# Swapping side chains on a minibinder for a Fluviicoccus keumensis chemotaxis protein

The surface covered by this binder was a patch of largely hydrophobic strands, bordered by loops and charged side chains, on a chemotaxis signal transduction protein from Fluviicoccus keumensis. The 86-residue starting minibinder laid its first helix across that patch.

Target sequence: MDAATGNRCCQVLLVKVQGRSFAMDLSCIERVFLLMDLQTVPACPDYMAGLMNYHGQGLAVIDLGLWLGLPDASFYDETTPVVLCRHDNRRAAFVVGDVVGVESAPAAAMQTGGGLDTGRMPFCGVLDLAGGMALCLDMERILESVSRVGQGVANGHAA

Starting binder: MPRRRRIRFRRRRSRLLLRILRKLILISLIIAANRGEEVNIEDLAMLFAIASSAFDPSYDEDDDDADDDNRFYNPIARYQEDIIEA

Computed backbone of the complex, before any changes:
């Protein structure tokens, strides 16, 4: 369909985190896999699950629910999904509760910098899907934020 | 000290793990296509079939456990089961 108003579509990965639906721009996703052994890092923030070996590099694994401030405790096992994300030269892996599938979404809902300018608001839009509403994650902003915290963790205690 | 209580605690549930693995394989194909990476579909399909075979409790073993199903993989036994049509 020709949307003369610029309603281009993009693909998103729909995930659930603590029972809530979020959408990630598929272009920011490098891999999905199951959680493997992690090295715990002393003095890490609560939301950091640990480091994994990714092609010889230590890669931060972030509990997305805890990072977002959601209230539930997280429990991991070998069925726990992990989404490896990348934008530019920043990478991080995110633990989620469930990886639901790939959906089509309006590109405008996934545009970074179009969302709230509150510093710690990692959302850029909302999708109204058949299964309910999903919050669109601003993956560029999230990866920037996680990279800055990761540098602090590498230097010692997380702020 | 409970900040580190969320570290991995492995609990094997063969049927749940298989279902999740199948879903992740399909999503991985979509991601690879979106990134323009080459994916050997036949290799992924074979891995998926192997994972399905590894969770078959009818392979004449003690199977009433959420255990290490990779130890149970035997492709010859899978073919024998399919031929006999149990």
């Amino acid at each position: 369909m020709d949307a003369a108003t610029g309603n281009r579509c993009c693909q998103v990965l729909l995930v659930k985190v603590q029972g809530r639906s979020f959408a990630m721009d598929l272009s920011c996703i490098e891999r999905v896999f199951l959680l493997m052994d992690l090295q715990t890092v002393p003095a890490c923030p609560d939301y950091m699950a640990g480091l994994m070996n990714y092609h010889g590099q230590g890669l931060a694994v972030i509990d997305l629910g805890l990072w977002l401030g959601l209230p539930d405790a997280s429990f991991y096992d070998e069925t726990t999904p992990v989404v490896l994300c990348r934008h530019d030269n920043r990478r991080a892996a995110f633990v989620v509760g469930d990886v639901v599938g790939v959906e089509s979404a309006p590109a405008a809902a996934m545009q970074t910098g179009g969302g709230l300018d509150t510093g710690r608001m990692p959302f850029c839009g909302v999708l109204d899907l058949a299964g309910g509403m999903a919050l669109c994650l601003d993956m560029e902003r999230i990866l920037e934020s996680v990279s800055r915290v990761g540098q602090g963790v590498a230097n010692g205690h997380a702020a | 000290m409970p900040r580190r209580r969320r570290i991995r605690f492995r609990r094997r549930r063969s049927r749940l793990l298989l279902r999740i693995l199948r879903k992740l394989i399909l999503i991985s194909l979509i991601i690879a296509a979106n990134r323009g990476e080459e994916v050997n579909i036949e290799d992924l399909a074979m891995l998926f079939a192997i994972a399905s075979s590894a969770f078959d409790p009818s392979y004449d073993e003690d199977d009433d456990d959420a255990d290490d199903d990779n130890r149970f993989y035997n492709p010859i036994a899978r073919y024998q089961e399919d031929i006999i049509e149990a």

All structures were computer models, and all binding effects were predicted from them rather than measured. Every swap was made in the binder, on the best design so far.

## Round 1

Arginine 6 to leucine, phenylalanine 9 to methionine and leucine 17 to methionine came together. Arg6 had rested on target Tyr76, Phe9 had grazed Tyr76 and Asp77, and Leu17, in the first helix, had sat against Glu78 and Thr79.

The predicted call was flat binding, so the start stayed. Met17 additionally reached target Leu34, while both loop positions lost contact and the binder shifted. Gains and losses may have cancelled.

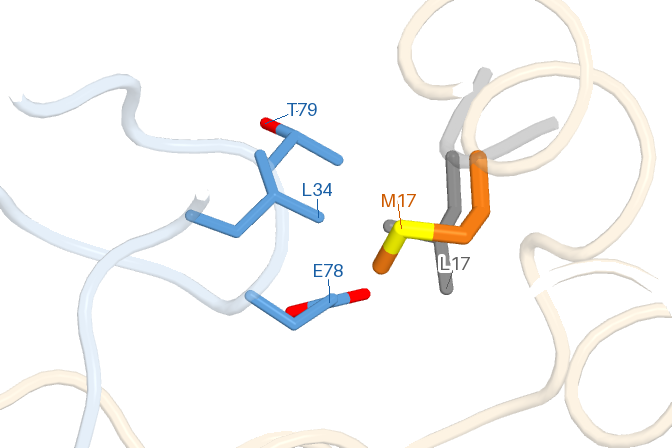
Leucine 17 to methionine beside target Leu34, Glu78 and Thr79, with the old side chain gray, the new one orange and target residues blue. These views use one predicted model apiece and draw its polar contacts as dashes; the text counts only contacts that most of the models share.

## Round 2

Three loop swaps followed: arginine 4 to leucine, arginine 8 to serine and arginine 11 to leucine. Arg4 and Arg8 had brushed target Thr40 and Tyr76, respectively, and Arg11's backbone had hydrogen-bonded to Glu78.

Predicted binding was on par with the start, which was kept. The binder moved, and none of the replacements held a contact, suggesting these arginines had contributed little.

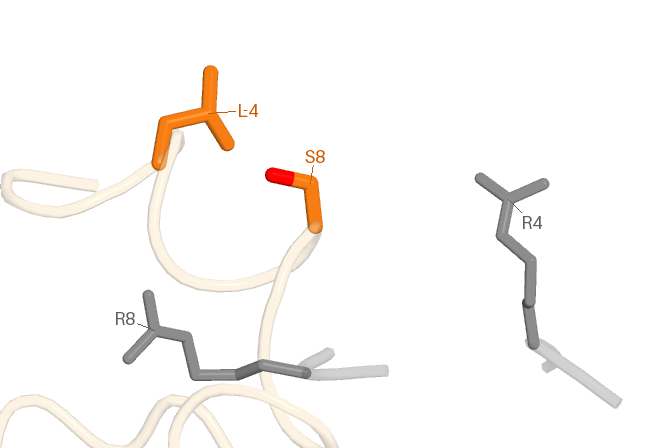
Arginine 4 to leucine and arginine 8 to serine, with no target residue near enough to draw.

## Round 3

Arginine 8 to glutamine removed a charge at the loop position that skimmed target Tyr76.

Modelled binding was essentially unaffected, and the swap was dropped. Gln8 only grazed target Tyr76 and Asp77. In the shifted pose, binder Arg13 formed a salt bridge with Asp77, to no evident benefit.

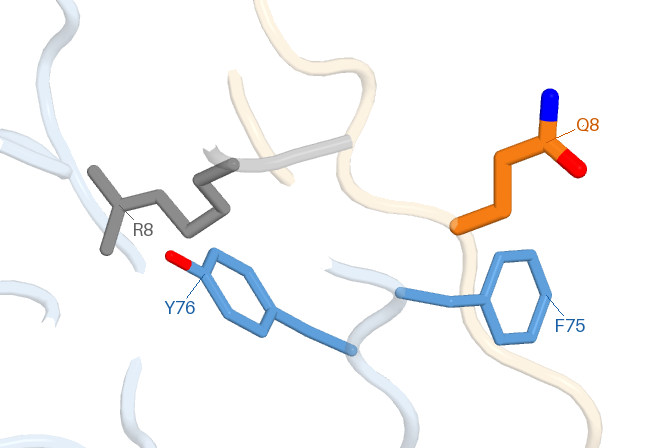
Arginine 8 to glutamine near target Phe75 and Tyr76.

## Round 4

Serine 28 to leucine changed a first-helix residue that had lightly touched target Val32.

This variant was predicted to bind worse and was discarded. No reliable pose emerged, so the cause was uncertain, but a bulky nonpolar group may have fitted poorly against that strand.

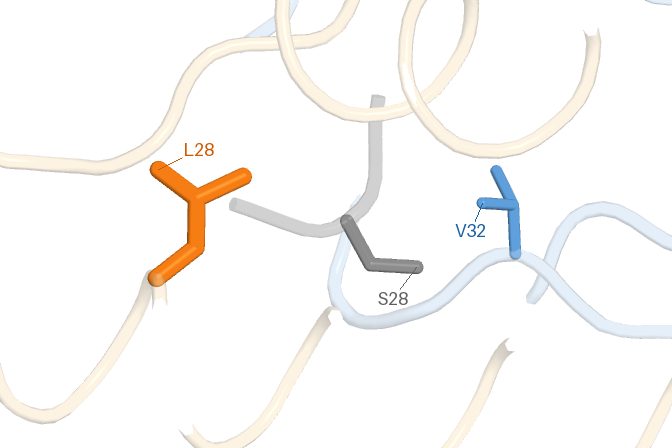
Serine 28 to leucine, overlaid on the earlier pose beside target Val32.

## Round 5

Leucine 16 to asparagine, leucine 17 to proline and serine 28 to proline all fell in the first helix. Both leucines had leaned on target Thr79, Leu17 also on Glu78, and Ser28 had grazed Val32.

Predicted binding went down, leaving the start in place. The model found no convincing placement. Proline cannot donate a backbone hydrogen bond, so two of them plausibly disrupted the helix.

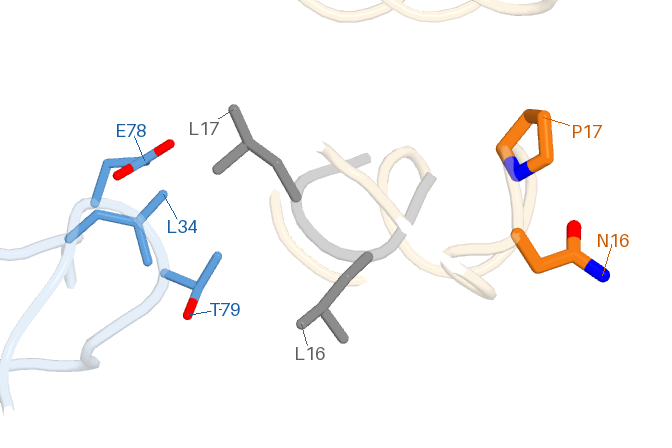
Leucine 17 to proline and leucine 16 to asparagine on the earlier pose, near target Leu34, Glu78 and Thr79.

## Round 6

Isoleucine 30 to valine shortened a first-helix side chain resting on target Val102.

Computed binding roughly matched that of the start, which remained the best design so far. Val30 still reached target Val102 as the pose moved, so the extra carbon seemed dispensable.

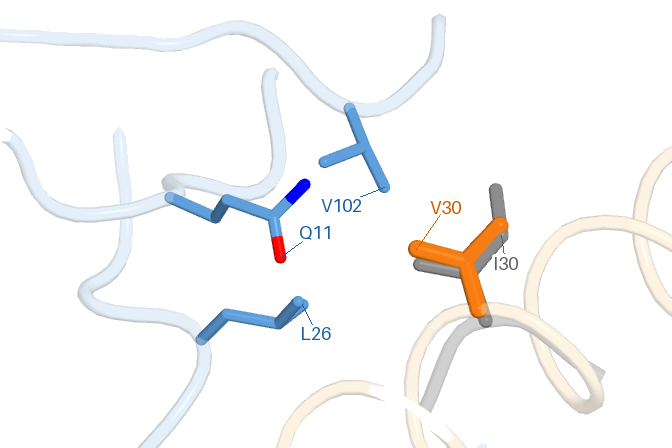
Isoleucine 30 to valine with target Gln11, Leu26 and Val102.

## Round 7

This round combined isoleucine 20 to glutamine, serine 28 to asparagine and isoleucine 84 to phenylalanine. Ile20 had lain on target Thr79 and Ser28 had brushed Val32, while Ile84, in the third helix, had made no lasting contact.

Predicted binding was greatly enhanced, and all three swaps were carried forward. Gln20 met target Leu34 and hydrogen-bonded to the Thr79 backbone. Asn28 lay against target Arg31 and hydrogen-bonded to the Val32 backbone. Phe84 settled among target Arg31, Phe33, Met36, Met52 and Tyr54, its backbone hydrogen-bonding to His55.

As the binder repositioned, its Asp43 and Tyr79 engaged target Arg31, while its Ile27 and Ile31 gave up some packing. Amides satisfying exposed backbone and a ring covering a second hydrophobic patch both made chemical sense, but no single swap could be credited.

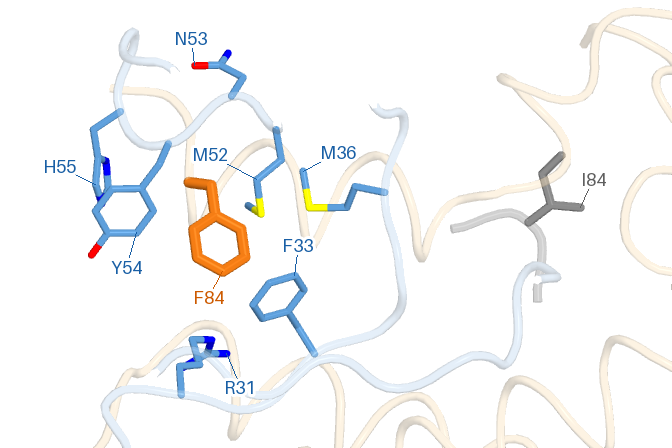
Isoleucine 84 to phenylalanine among target Arg31, Phe33, Met36, Met52, Tyr54 and His55.

## Round 8

Asparagine 28 to isoleucine replaced the residue that contacted target Arg31 and hydrogen-bonded to the Val32 backbone.

The variant was predicted to bind far worse, so Asn28 stayed. There was no dependable pose to inspect. Isoleucine's side chain cannot hydrogen-bond, and together with the leucine result this suggested that nonpolar bulk did not suit the position.

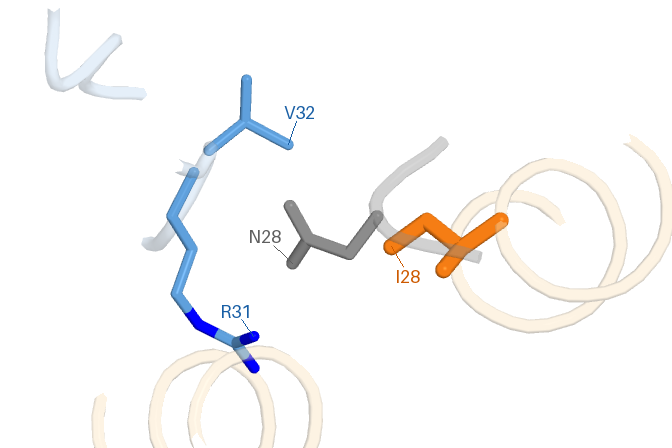
Asparagine 28 to isoleucine on the earlier pose, beside target Arg31 and Val32.

## Round 9

The swaps were glutamine 20 to glutamate, asparagine 28 to valine and isoleucine 31 to valine. Gln20 and Asn28 had bonded to the target backbone at Thr79 and Val32, and Ile31 had covered target Leu26 and Ile29.

Predicted binding fell sharply, and the set was dropped. No trustworthy pose was found. Losing both amide hydrogen-bond donors was a plausible cause, though the three effects could not be separated.

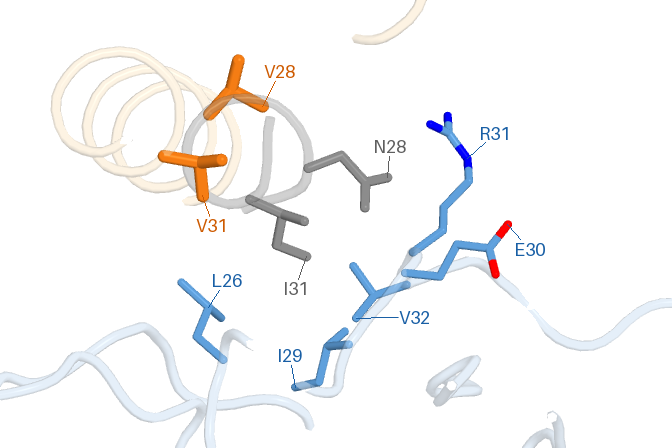
Isoleucine 31 to valine and asparagine 28 to valine on the earlier pose, near target Leu26, Ile29, Arg31 and Val32.

## Round 10

Arginine 10 to methionine altered a loop residue in glancing contact with target Glu78.

Modelled binding was level with the best design so far, which stood. Met10 made no persistent contact, so the nearby opposite charges had probably mattered little.

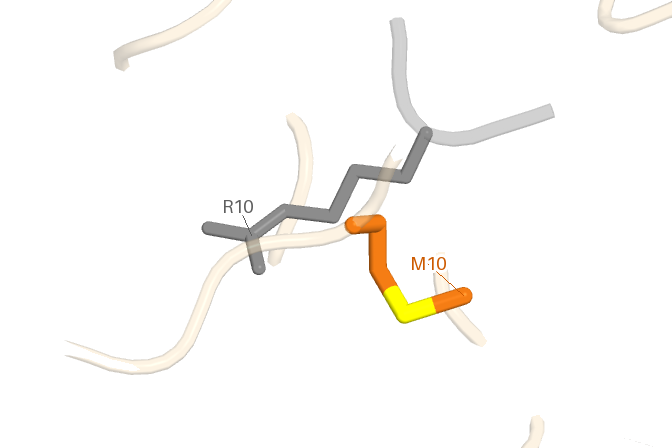
Arginine 10 to methionine, with no target residue close enough to show.

## Round 11

Leucine 24 to methionine came with isoleucine 83 to glutamine and alanine 86 to histidine. Leu24 had nestled among target Val32, Phe33, Leu34, Pro81 and Val99. Ile83 had rested on target Arg31, and Ala86 had grazed His55.

Predicted binding hardly changed, and nothing was adopted. Met24 kept all its partners except Pro81, Gln83 hydrogen-bonded to target Arg31, and His86 stayed peripheral. Binder Gln20 lost its backbone bond, so this may have been an even trade.

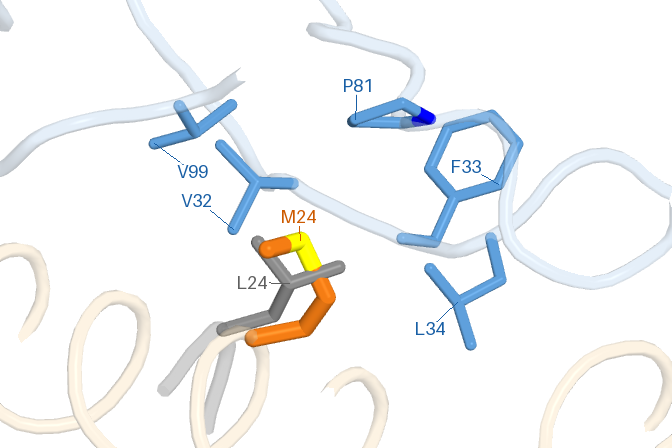
Leucine 24 to methionine among target Val32, Phe33, Leu34, Pro81 and Val99.

## Round 12

Next came isoleucine 31 to valine, tyrosine 79 to phenylalanine and glutamate 85 to proline. Ile31 had sat on target Leu26 and Ile29, Tyr79 had hydrogen-bonded to Arg31, and Glu85 had brushed Asn53 and His55.

The modelled interface bound worse, and the swaps were discarded. Val31 kept both partners, but Phe79 and Pro85 lost touch, and binder Phe84 came off target Phe33. The missing tyrosine hydroxyl, or proline's constraint on the backbone, may have loosened this end.

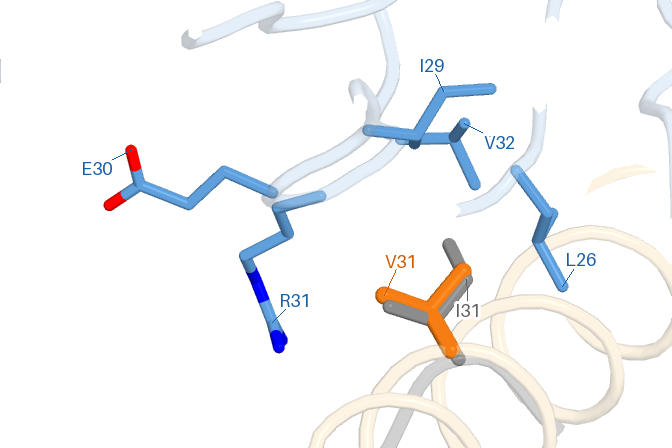
Isoleucine 31 to valine near target Leu26, Ile29 and Val32.

## Round 13

Arginine 10 to histidine, asparagine 28 to glutamate and glutamate 85 to glutamine were combined. Arg10 had skimmed target Glu78, Asn28 had engaged Arg31 and Val32, and Glu85 had skimmed Asn53 and His55.

The prediction was a drop in binding, so none was kept. His10 and Gln85 remained marginal. Glu28 retained a hydrogen bond to the target's Val32 backbone and formed a salt bridge with Arg31, while binder Asp43 lost its own bridge to that arginine. The two acids may have competed for one partner.

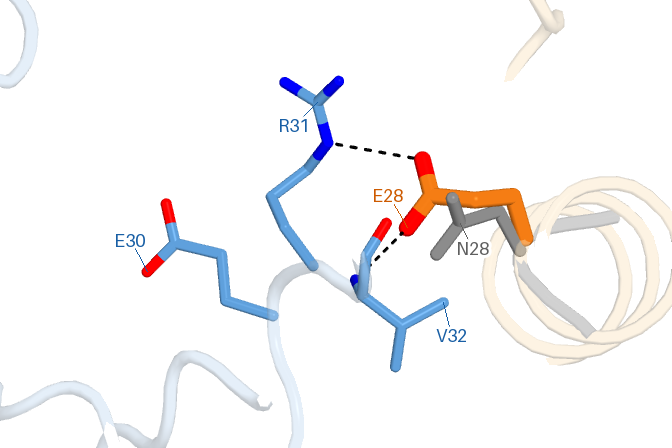
Asparagine 28 to glutamate beside target Glu30, Arg31 and Val32.

## Round 14

Glutamate 85 to alanine trimmed the loop residue after binder Phe84, which had only brushed target Asn53 and His55.

Predicted binding was stronger, and this became the best design so far. Ala85 grazed the same two residues, so the contacts did not explain the gain.

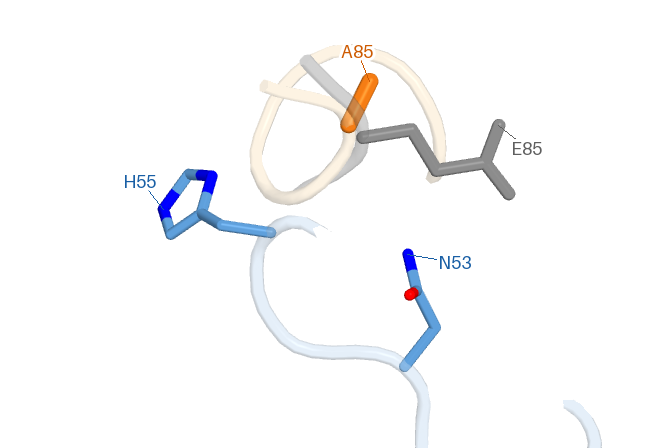
Glutamate 85 to alanine near target Asn53 and His55.

## Round 15

The swaps were isoleucine 7 to arginine, leucine 16 to lysine and asparagine 74 to aspartate. Only Leu16 had held a regular contact, with target Thr79.

Computed binding was about the same, and the set was left behind. Lys16 still lay on target Thr79, probably through its hydrocarbon stem, while the other two loop residues stayed unengaged.

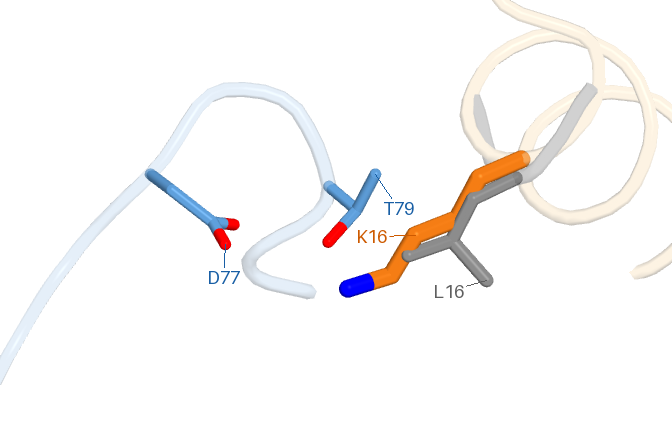
Leucine 16 to lysine with target Asp77 and Thr79.

## Round 16

Arginine 12 to tyrosine joined leucine 17 to glutamine and alanine 86 to valine. Arg12 had no stable partner, Leu17 had covered target Glu78 and Thr79, and Ala86's backbone had hydrogen-bonded to His55.

The variant was expected to bind no differently and was not adopted. Gln17 touched target Leu34 and Glu78, hydrogen-bonding to the latter's backbone. Val86 merely grazed target His55 and Gly56, and Tyr12 found no partner. One hydrogen bond may simply have replaced another.

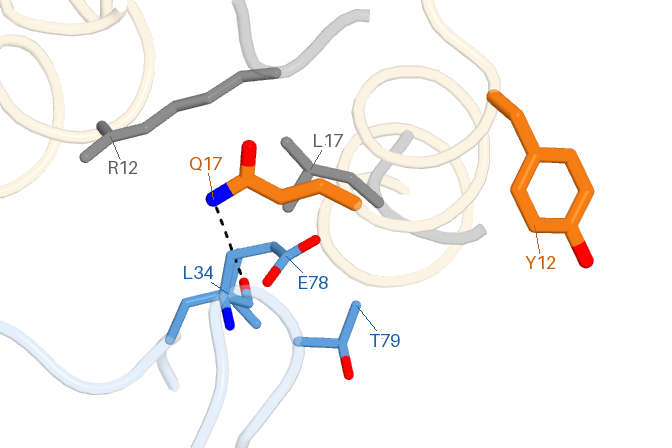
Leucine 17 to glutamine and arginine 12 to tyrosine, with target Leu34, Glu78 and Thr79.

## Round 17

Aspartate 43 to glutamate lengthened the second-helix side chain that formed a salt bridge with target Arg31.

Predicted binding went down, so Asp43 stayed. The bridge survived, but binder Tyr79 lost its bond to Arg31, Gln80 left target Met36, and Phe84 left target Leu84. The longer acid probably disturbed the arrangement around the arginine.

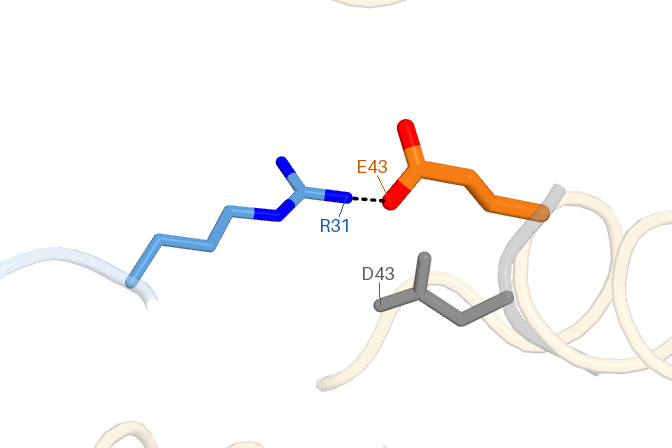
Aspartate 43 to glutamate beside target Arg31.

## What this target wants

The overall best came from round 14, with Gln20, Asn28, Phe84 and Ala85 replacing the starting residues. It had a confidently modelled interface and was predicted to bind far better than the start.

Final binder: MPRRRRIRFRRRRSRLLLRQLRKLILINLIIAANRGEEVNIEDLAMLFAIASSAFDPSYDEDDDDADDDNRFYNPIARYQEDIFAA

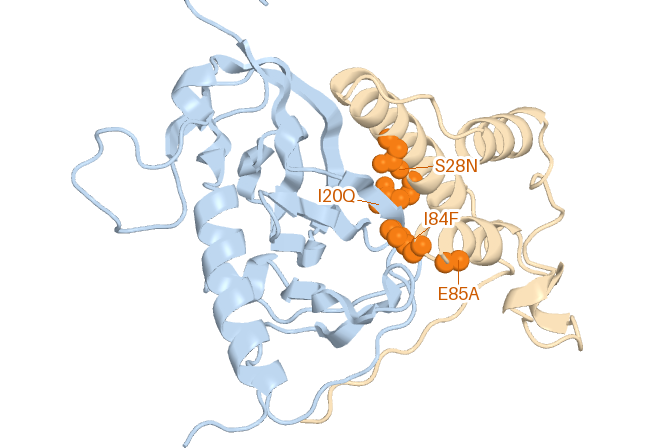
The final complex, with the target pale blue, the binder pale orange and the side chains that differ from the start as orange spheres.

The predictions favored a first helix with hydrophobic residues at 21, 24, 27, 30 and 31, covering target Leu34, Val32, Val99, Val102 and Leu26. Beside them, binder Lys23 paired with target Asp98, and amides at 20 and 28 bonded to the target backbone.

They also favored an aromatic residue at binder position 84 against target Phe33, Met36, Met52 and Tyr54, though it was only introduced together with the amides. Alanine was preferred at 85, and a short acid at 43 shared target Arg31 with binder Tyr79. The binder's early loop and positions 16 and 17 tolerated varied side chains.

The predictions argued against bulky nonpolar residues at binder position 28 and a longer acid at 43. Less certainly, since those swaps came in groups, they also disfavored prolines in the first helix, a second acid competing for target Arg31, and removing the hydroxyl from binder Tyr79.